# Substitutions in a nanobody against a Clostridium InsH domain protein

The target was the transposase InsH N-terminal domain-containing protein from Clostridium.

Target sequence: MNYICGDDREQIRVESIEDYVEKDNEIRVIDKIVDYMNLKSMGFITGNNEAVGRPKFDPKDLLKLYIYGYFNGIRSSRKLSKQCVINKEVIWLTKGLQPKYRVIADFRKNHVEYLEKVFKCFVSYCIELGLYGKELIVVDGTKLEASASKRKHYSRNKL

Starting nanobody, numbered sequentially along the chain: QVQLQESGGGLVQAGGSLRLSCAASGTKLRLYIMGWYRQAPGKEREFVATILGKRMANYADSVKGRFTISRDNAKNTVYLQMNSLKPEDTAVYYCAVEHFLNPDDSYWGQGTQVTVSS

A model of the two together, with the target as the first chain:
């Protein structure tokens, strides 16, 4: 009786973050549309400048993370921060950035009025492109499962 | 097969305006980024403007505030309104389209000459 075997955990692999998601992965819609949105014209604030010279995350990256969380029912800043570590789709979306939960919470607090507007605009752009509800993103938080294999997403870390 | 046809180029004095059009045939381009690039003699082709959907436009810094990209999905056409033209805008202008999720699905037009005299 032969079992399908996993690799040795010490085996070296060569991969890039781009390899984490398939070309047809729905997370690419979030990435592309946010990149094309004119966030400044919507009143989007570039961040809280409490300390001069302190590095800050790009508001676009935090917004992508927030939109991902919204569509996937991940509302806690602590849970969303954990996704940046364990979830390959989120690692791809944030380009490996790992904001701590307080950074995410502060972003939410500082942009309360604009996040709803930005989310509605994001959905409006998806509808304009014909992507709403059928092909890539489901507004009610239910995600349509593509036929793509879970093996390509390195889901071994999920518990 | 997608074909792109540019029109609206020509000779204009500095400070003048032109409107370029690019009509696509062969497929509907709703899910495509549509854009304009230009190439002056002896120089590399450079980005001018792109648009995704009707409202998501991006511009090169050198044309921002002077050029406006728009599209008409019913006519399968993208436009470039060029105002306050400068001699430095002289180039062959190319229309290009690219599927927003699959950049290998892309097409280029033949180009149209824009000449801005001083």

Every structure and outcome below reflects a computational prediction of the interface, not a laboratory measurement.

## K54→E

The first variant carried K54→E in the nanobody's CDR2, and predicted affinity was essentially unchanged. Both residues hydrogen-bonded to target E128 through their backbone, which may explain why the charge reversal was tolerated even though it brought like charges close together. The starting design remained the template, the best design so far and the basis for the next variant.

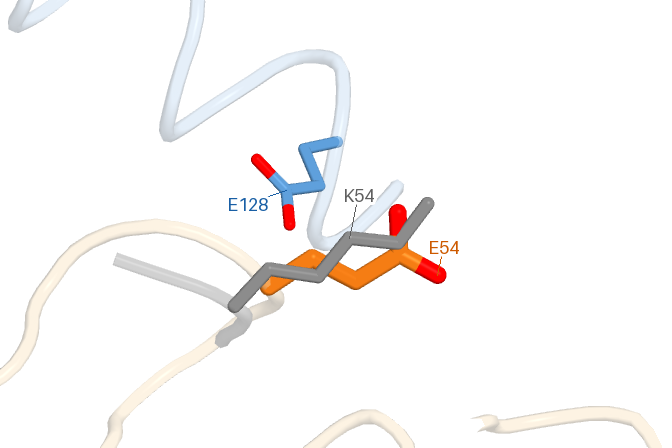
K54→E beside target E128, with the old side chain in gray, the new one in orange and the target in blue. Each close-up shows one of several predicted models, with close polar atoms joined by dashes; the text counts only contacts that most of the models share.

## L31→P

The predicted effect of L31→P, in CDR1, was negative. Leucine had rested against target L129, whereas the proline variant could not be placed reliably on the target. Proline shortens the hydrophobic reach and restricts the backbone, and either change could have been responsible. The template kept L31.

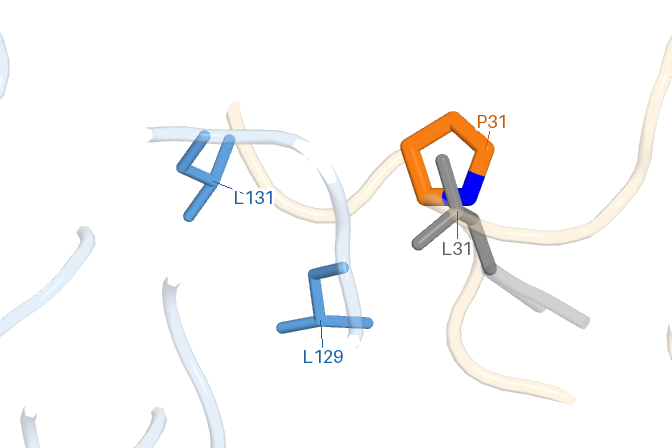
L31→P, shown with target L129 and L131.

## L52→N/F100→W/L101→V

Predicted affinity decreased with L52→N/F100→W/L101→V. In the template, L52 of CDR2 lay against target Y36 and L129. In CDR3, F100 met target V29, K32 and L131, while L101 met target R28 and V29. The variant had no dependable binding geometry. A polar amide, a larger ring and a shorter side chain could each have disturbed the packing, but their effects could not be separated. None was kept.

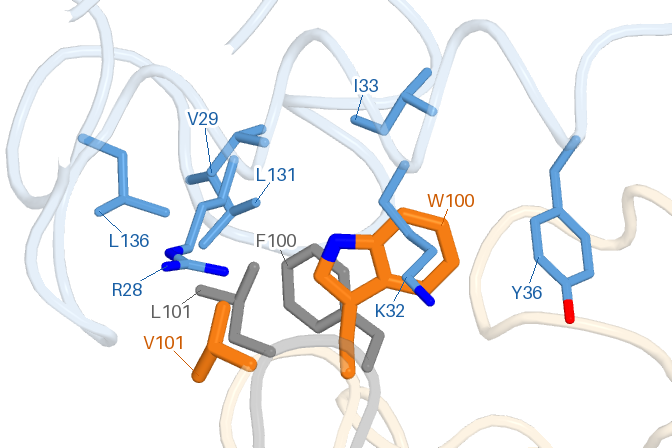
F100→W/L101→V laid onto the template's pose, near target residues including R28, V29, K32 and L131.

## N58→K

N58→K, in CDR2, had a positive predicted effect. Asparagine and lysine both leaned on target Y36, so the contacts did not explain the gain. Lysine's long chain and positive charge can suit an aromatic ring, though here that was only a possibility. This variant became the template.

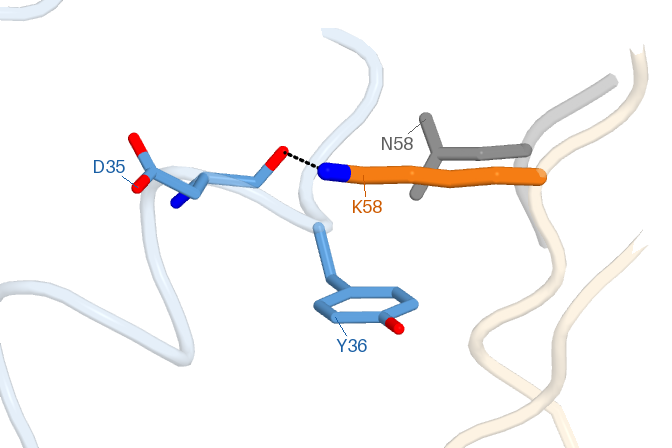
N58→K next to target D35 and Y36.

## K54→E/K58→N/F100→M

Together, K54→E/K58→N/F100→M left predicted affinity about where it was. E54 again kept the backbone hydrogen bond while placing its negative charge near target E128. The restored N58 only grazed target Y36, and binder T50 lost a hydrogen bond to that tyrosine. Meanwhile, M100 retained the template's contacts with target K32 and L131 and added L129, and binder L31 reached target L131. Gains around the leucines may have offset losses at the tyrosine. The template did not change.

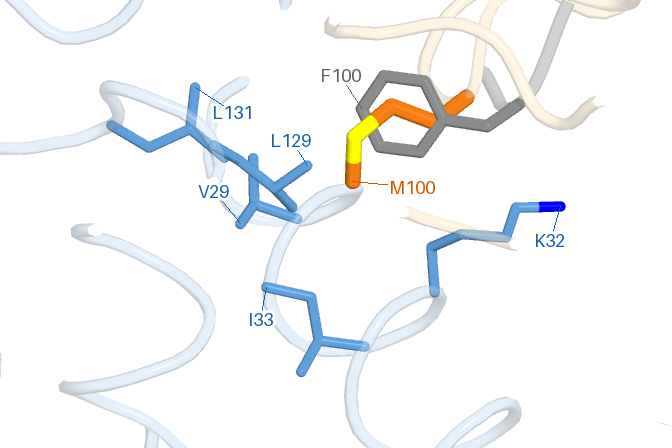
F100→M among target V29, K32, I33, L129 and L131.

## L29→F

The CDR1 substitution L29→F was neutral in the prediction. Neither side chain made lasting contact with the target, so the larger hydrophobic group apparently had no partner to work with. It was not carried forward.

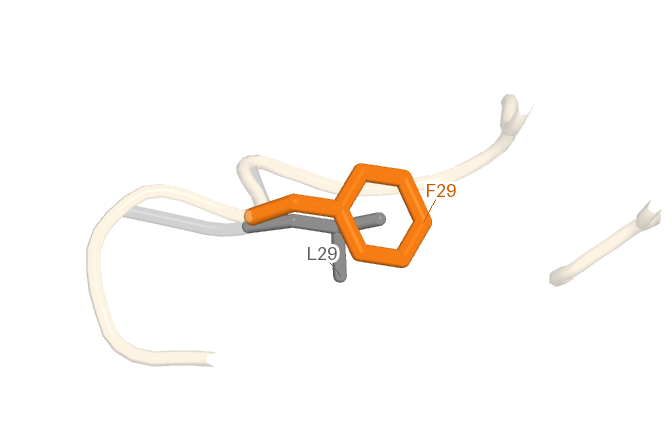
L29→F, with no target residue near enough to be drawn.

## L52→F

With L52→F, predicted affinity decreased. Phenylalanine kept leucine's contacts with target Y36 and L129 and also reached K32, but the nanobody shifted on the target and its F100 lost contact with target L131. The ring was probably too bulky for the original arrangement, an example of a local gain in contact coming at a cost elsewhere. The template retained L52.

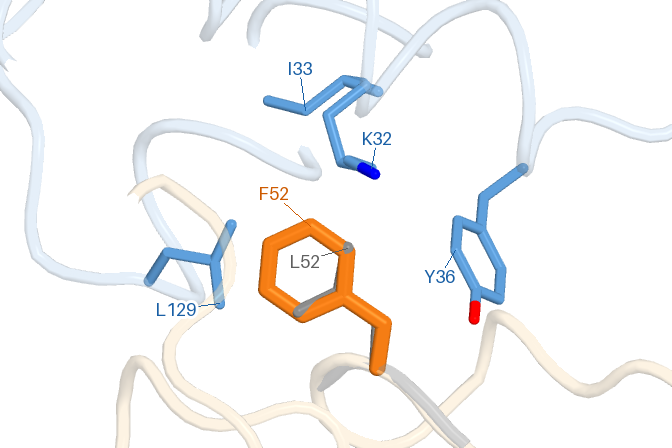
L52→F with target K32, I33, Y36 and L129, the old binder laid onto the new pose.

## I33→T/K54→E/F100→I

The next variant, I33→T/K54→E/F100→I, altered all three CDRs, and predicted affinity increased. Binder T33 lay against target Y36 as isoleucine had, and E54 preserved the backbone hydrogen bond to target E128. The smaller I100 stayed on target K32 but gave up L131.

Other binder residues adjusted too. L31 moved from target L129 to L131, R55 settled against target E128, E98 formed a salt bridge with target K32, and L101 lost touch with target V29. Smaller side chains may have let the surfaces fit differently, but no single substitution could be credited. All three entered the template.

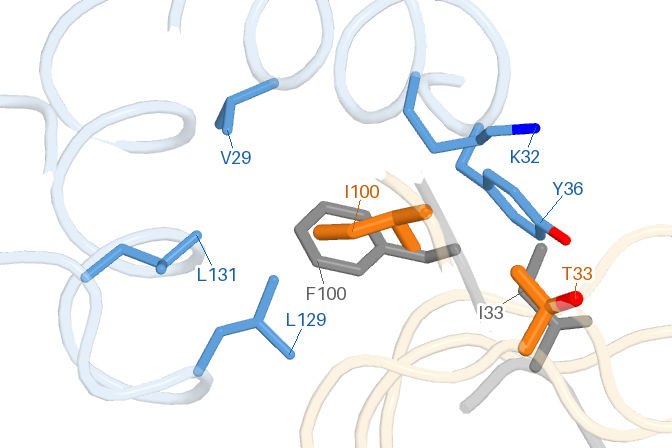
F100→I and I33→T, with target V29, K32, Y36, L129 and L131.

## R30→P/R55→Y/P103→R

For R30→P/R55→Y/P103→R, the predicted effect was negative. In CDR1, R30 had both lain against target L129 and hydrogen-bonded to its backbone, while proline merely brushed it. In CDR2, tyrosine at 55 still touched target E128 but lacked arginine's salt bridge to it, hydrogen bond to target S124 and contact with target Y125.

In CDR3, P103 had scarcely reached target R28, and its replacement formed a salt bridge with target E18. Binder T50 gained packing against target Y36, while binder E98 lost its bridge to target K32. Removing the two original arginines plausibly outweighed the gains, although neither was tested alone. The variant was set aside.

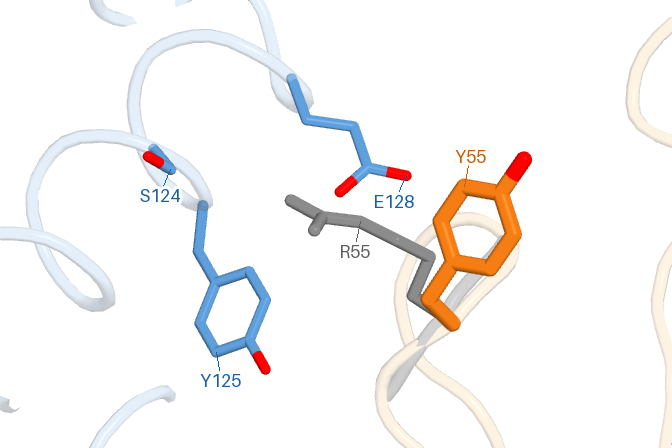
R55→Y facing target S124, Y125 and E128.

## K28→N

Predicted affinity held steady after K28→N in CDR1. Like its neighbor at binder position 29, this residue had no persistent target contact in either form, which likely made its charge unimportant. The template kept lysine.

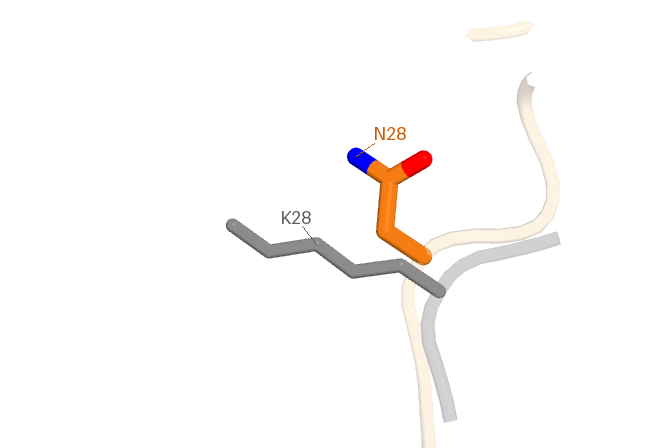
K28→N, with no target residue within drawing range.

## D104→L

D104→L, in CDR3, made no appreciable difference to predicted affinity. Aspartate had formed a salt bridge with target K23, which leucine hardly reached. The bridge therefore seemed to contribute little, as often happens when water competes for the charged groups. D104 stayed in the template.

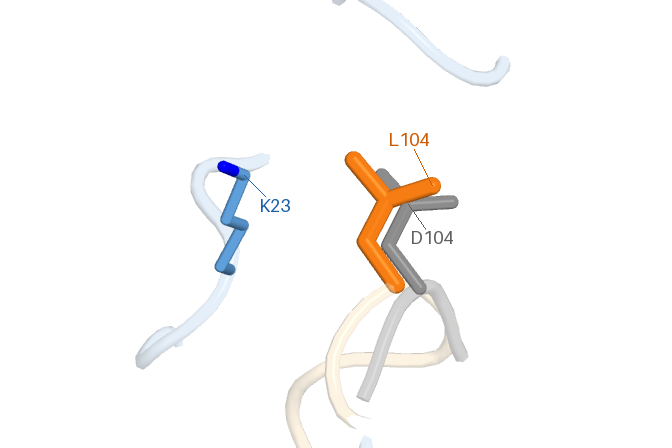
D104→L beside target K23.

## N102→R

Predicted affinity increased with N102→R, also in CDR3. Asparagine had rested on target K23, whereas arginine lay against target D24 and formed a salt bridge with it. A long, positive side chain suits such an acidic partner, and this pairing probably accounted for the gain, which came despite the loss of the bridge between binder E98 and target K32. The variant became the template.

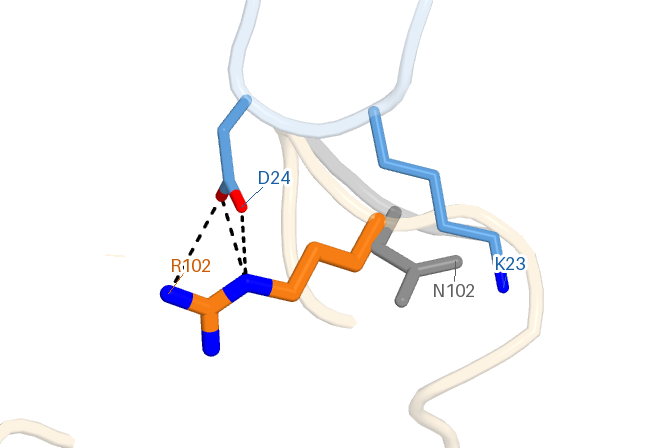
N102→R near target K23 and D24.

## P103→H

At the next CDR3 position, P103→H had a negative predicted effect. Proline had made only glancing contact with target E18, K23 and R28. Histidine pressed against E18 and hydrogen-bonded to it, but the hydrogen bond between the backbones of binder L101 and target D24 disappeared. Proline may have mattered more for shaping the loop than for touching the target, and it was retained.

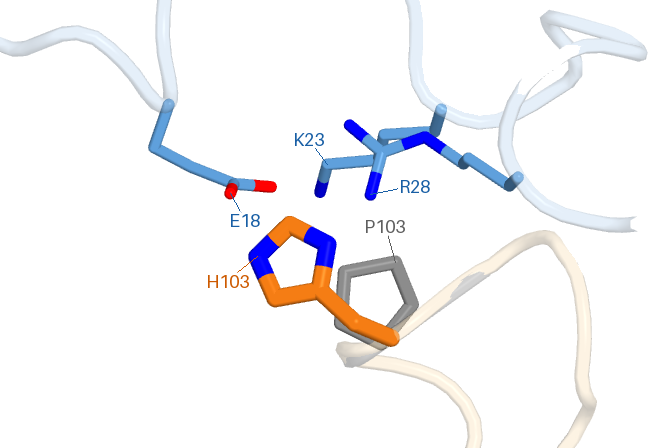
P103→H among target E18, K23 and R28.

## L52→Q/I100→P/P103→L

Predicted affinity decreased sharply with L52→Q/I100→P/P103→L. In the template, L52 had met target Y36 and L129, I100 had met target K32, and P103 had skimmed the target's surface. No trustworthy placement emerged for the variant, so its contacts were unknown. A polar group at 52 may have spoiled hydrophobic packing, and relocating a proline may have reshaped CDR3. The template was unchanged.

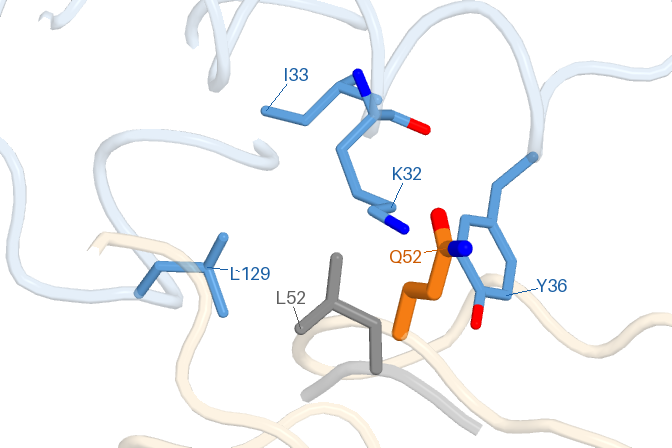
L52→Q laid onto the template's pose, with target K32, I33, Y36 and L129.

## L101→F

The predicted effect of L101→F was negative. Leucine had nestled against target D24 and R28, with its backbone hydrogen-bonded to that of D24. Phenylalanine touched target D24 and V29 but lost both R28 and the hydrogen bond, although binder L31 regained target L129. Accommodating the ring may have pulled the CDR3 backbone out of position. The template kept leucine.

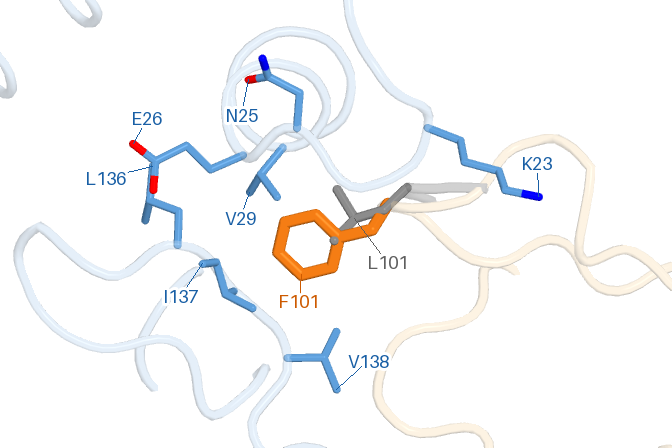
L101→F with surrounding target residues, including K23, N25, E26 and V29.

## The resulting design

The best design overall was the template established by N102→R, carrying I33→T/K54→E/N58→K/F100→I/N102→R relative to the start. Its predicted affinity was far higher than the starting design's, and its interface was modelled with confidence.

Final sequence: QVQLQESGGGLVQAGGSLRLSCAASGTKLRLYTMGWYRQAPGKEREFVATILGERMAKYADSVKGRFTISRDNAKNTVYLQMNSLKPEDTAVYYCAVEHILRPDDSYWGQGTQVTVSS

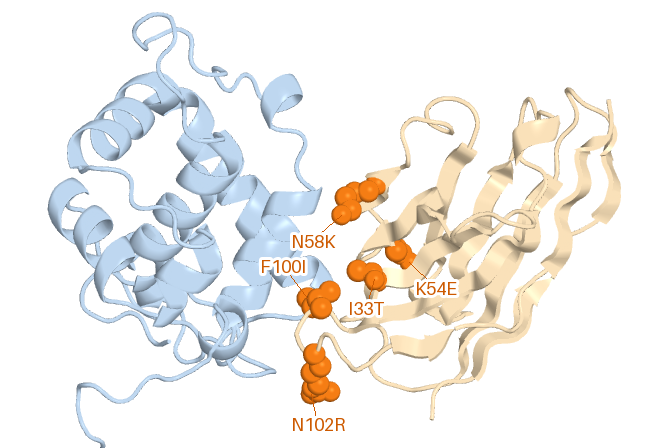
The whole final complex, with the target in pale blue, the binder in pale orange and the side chains that differ from the start as orange spheres.

## What this target wants from a binder

The predictions favored close packing over the target's Y36, Y125, L129 and L131, supplied by binder L31, L52 and M56. Binder T33, T50 and K58 also gathered around target Y36, with lysine preferred to asparagine at 58. Alongside this patch, the favored designs kept arginines that combined packing with polar bonds: R30 at target L129, and R55 at target S124, Y125 and E128. Binder position 54 acted through its backbone and accepted either charge.

In CDR3, the predictions favored a hydrophobic residue at 100 against target K32, leucine at 101 with its backbone bonded to target D24, arginine at 102 paired with that same aspartate, and proline at 103. The substitutions tried at binder positions 28, 29 and 104 offered nothing.

The predictions argued against phenylalanine at 52 or 101, proline at 31 and histidine at 103. Polar residues at 52, proline at 100 and replacement of R30 and R55 were also disfavored, though only in combinations. More generally, they did not reward a new side-chain contact that came with a shifted pose or a broken backbone hydrogen bond.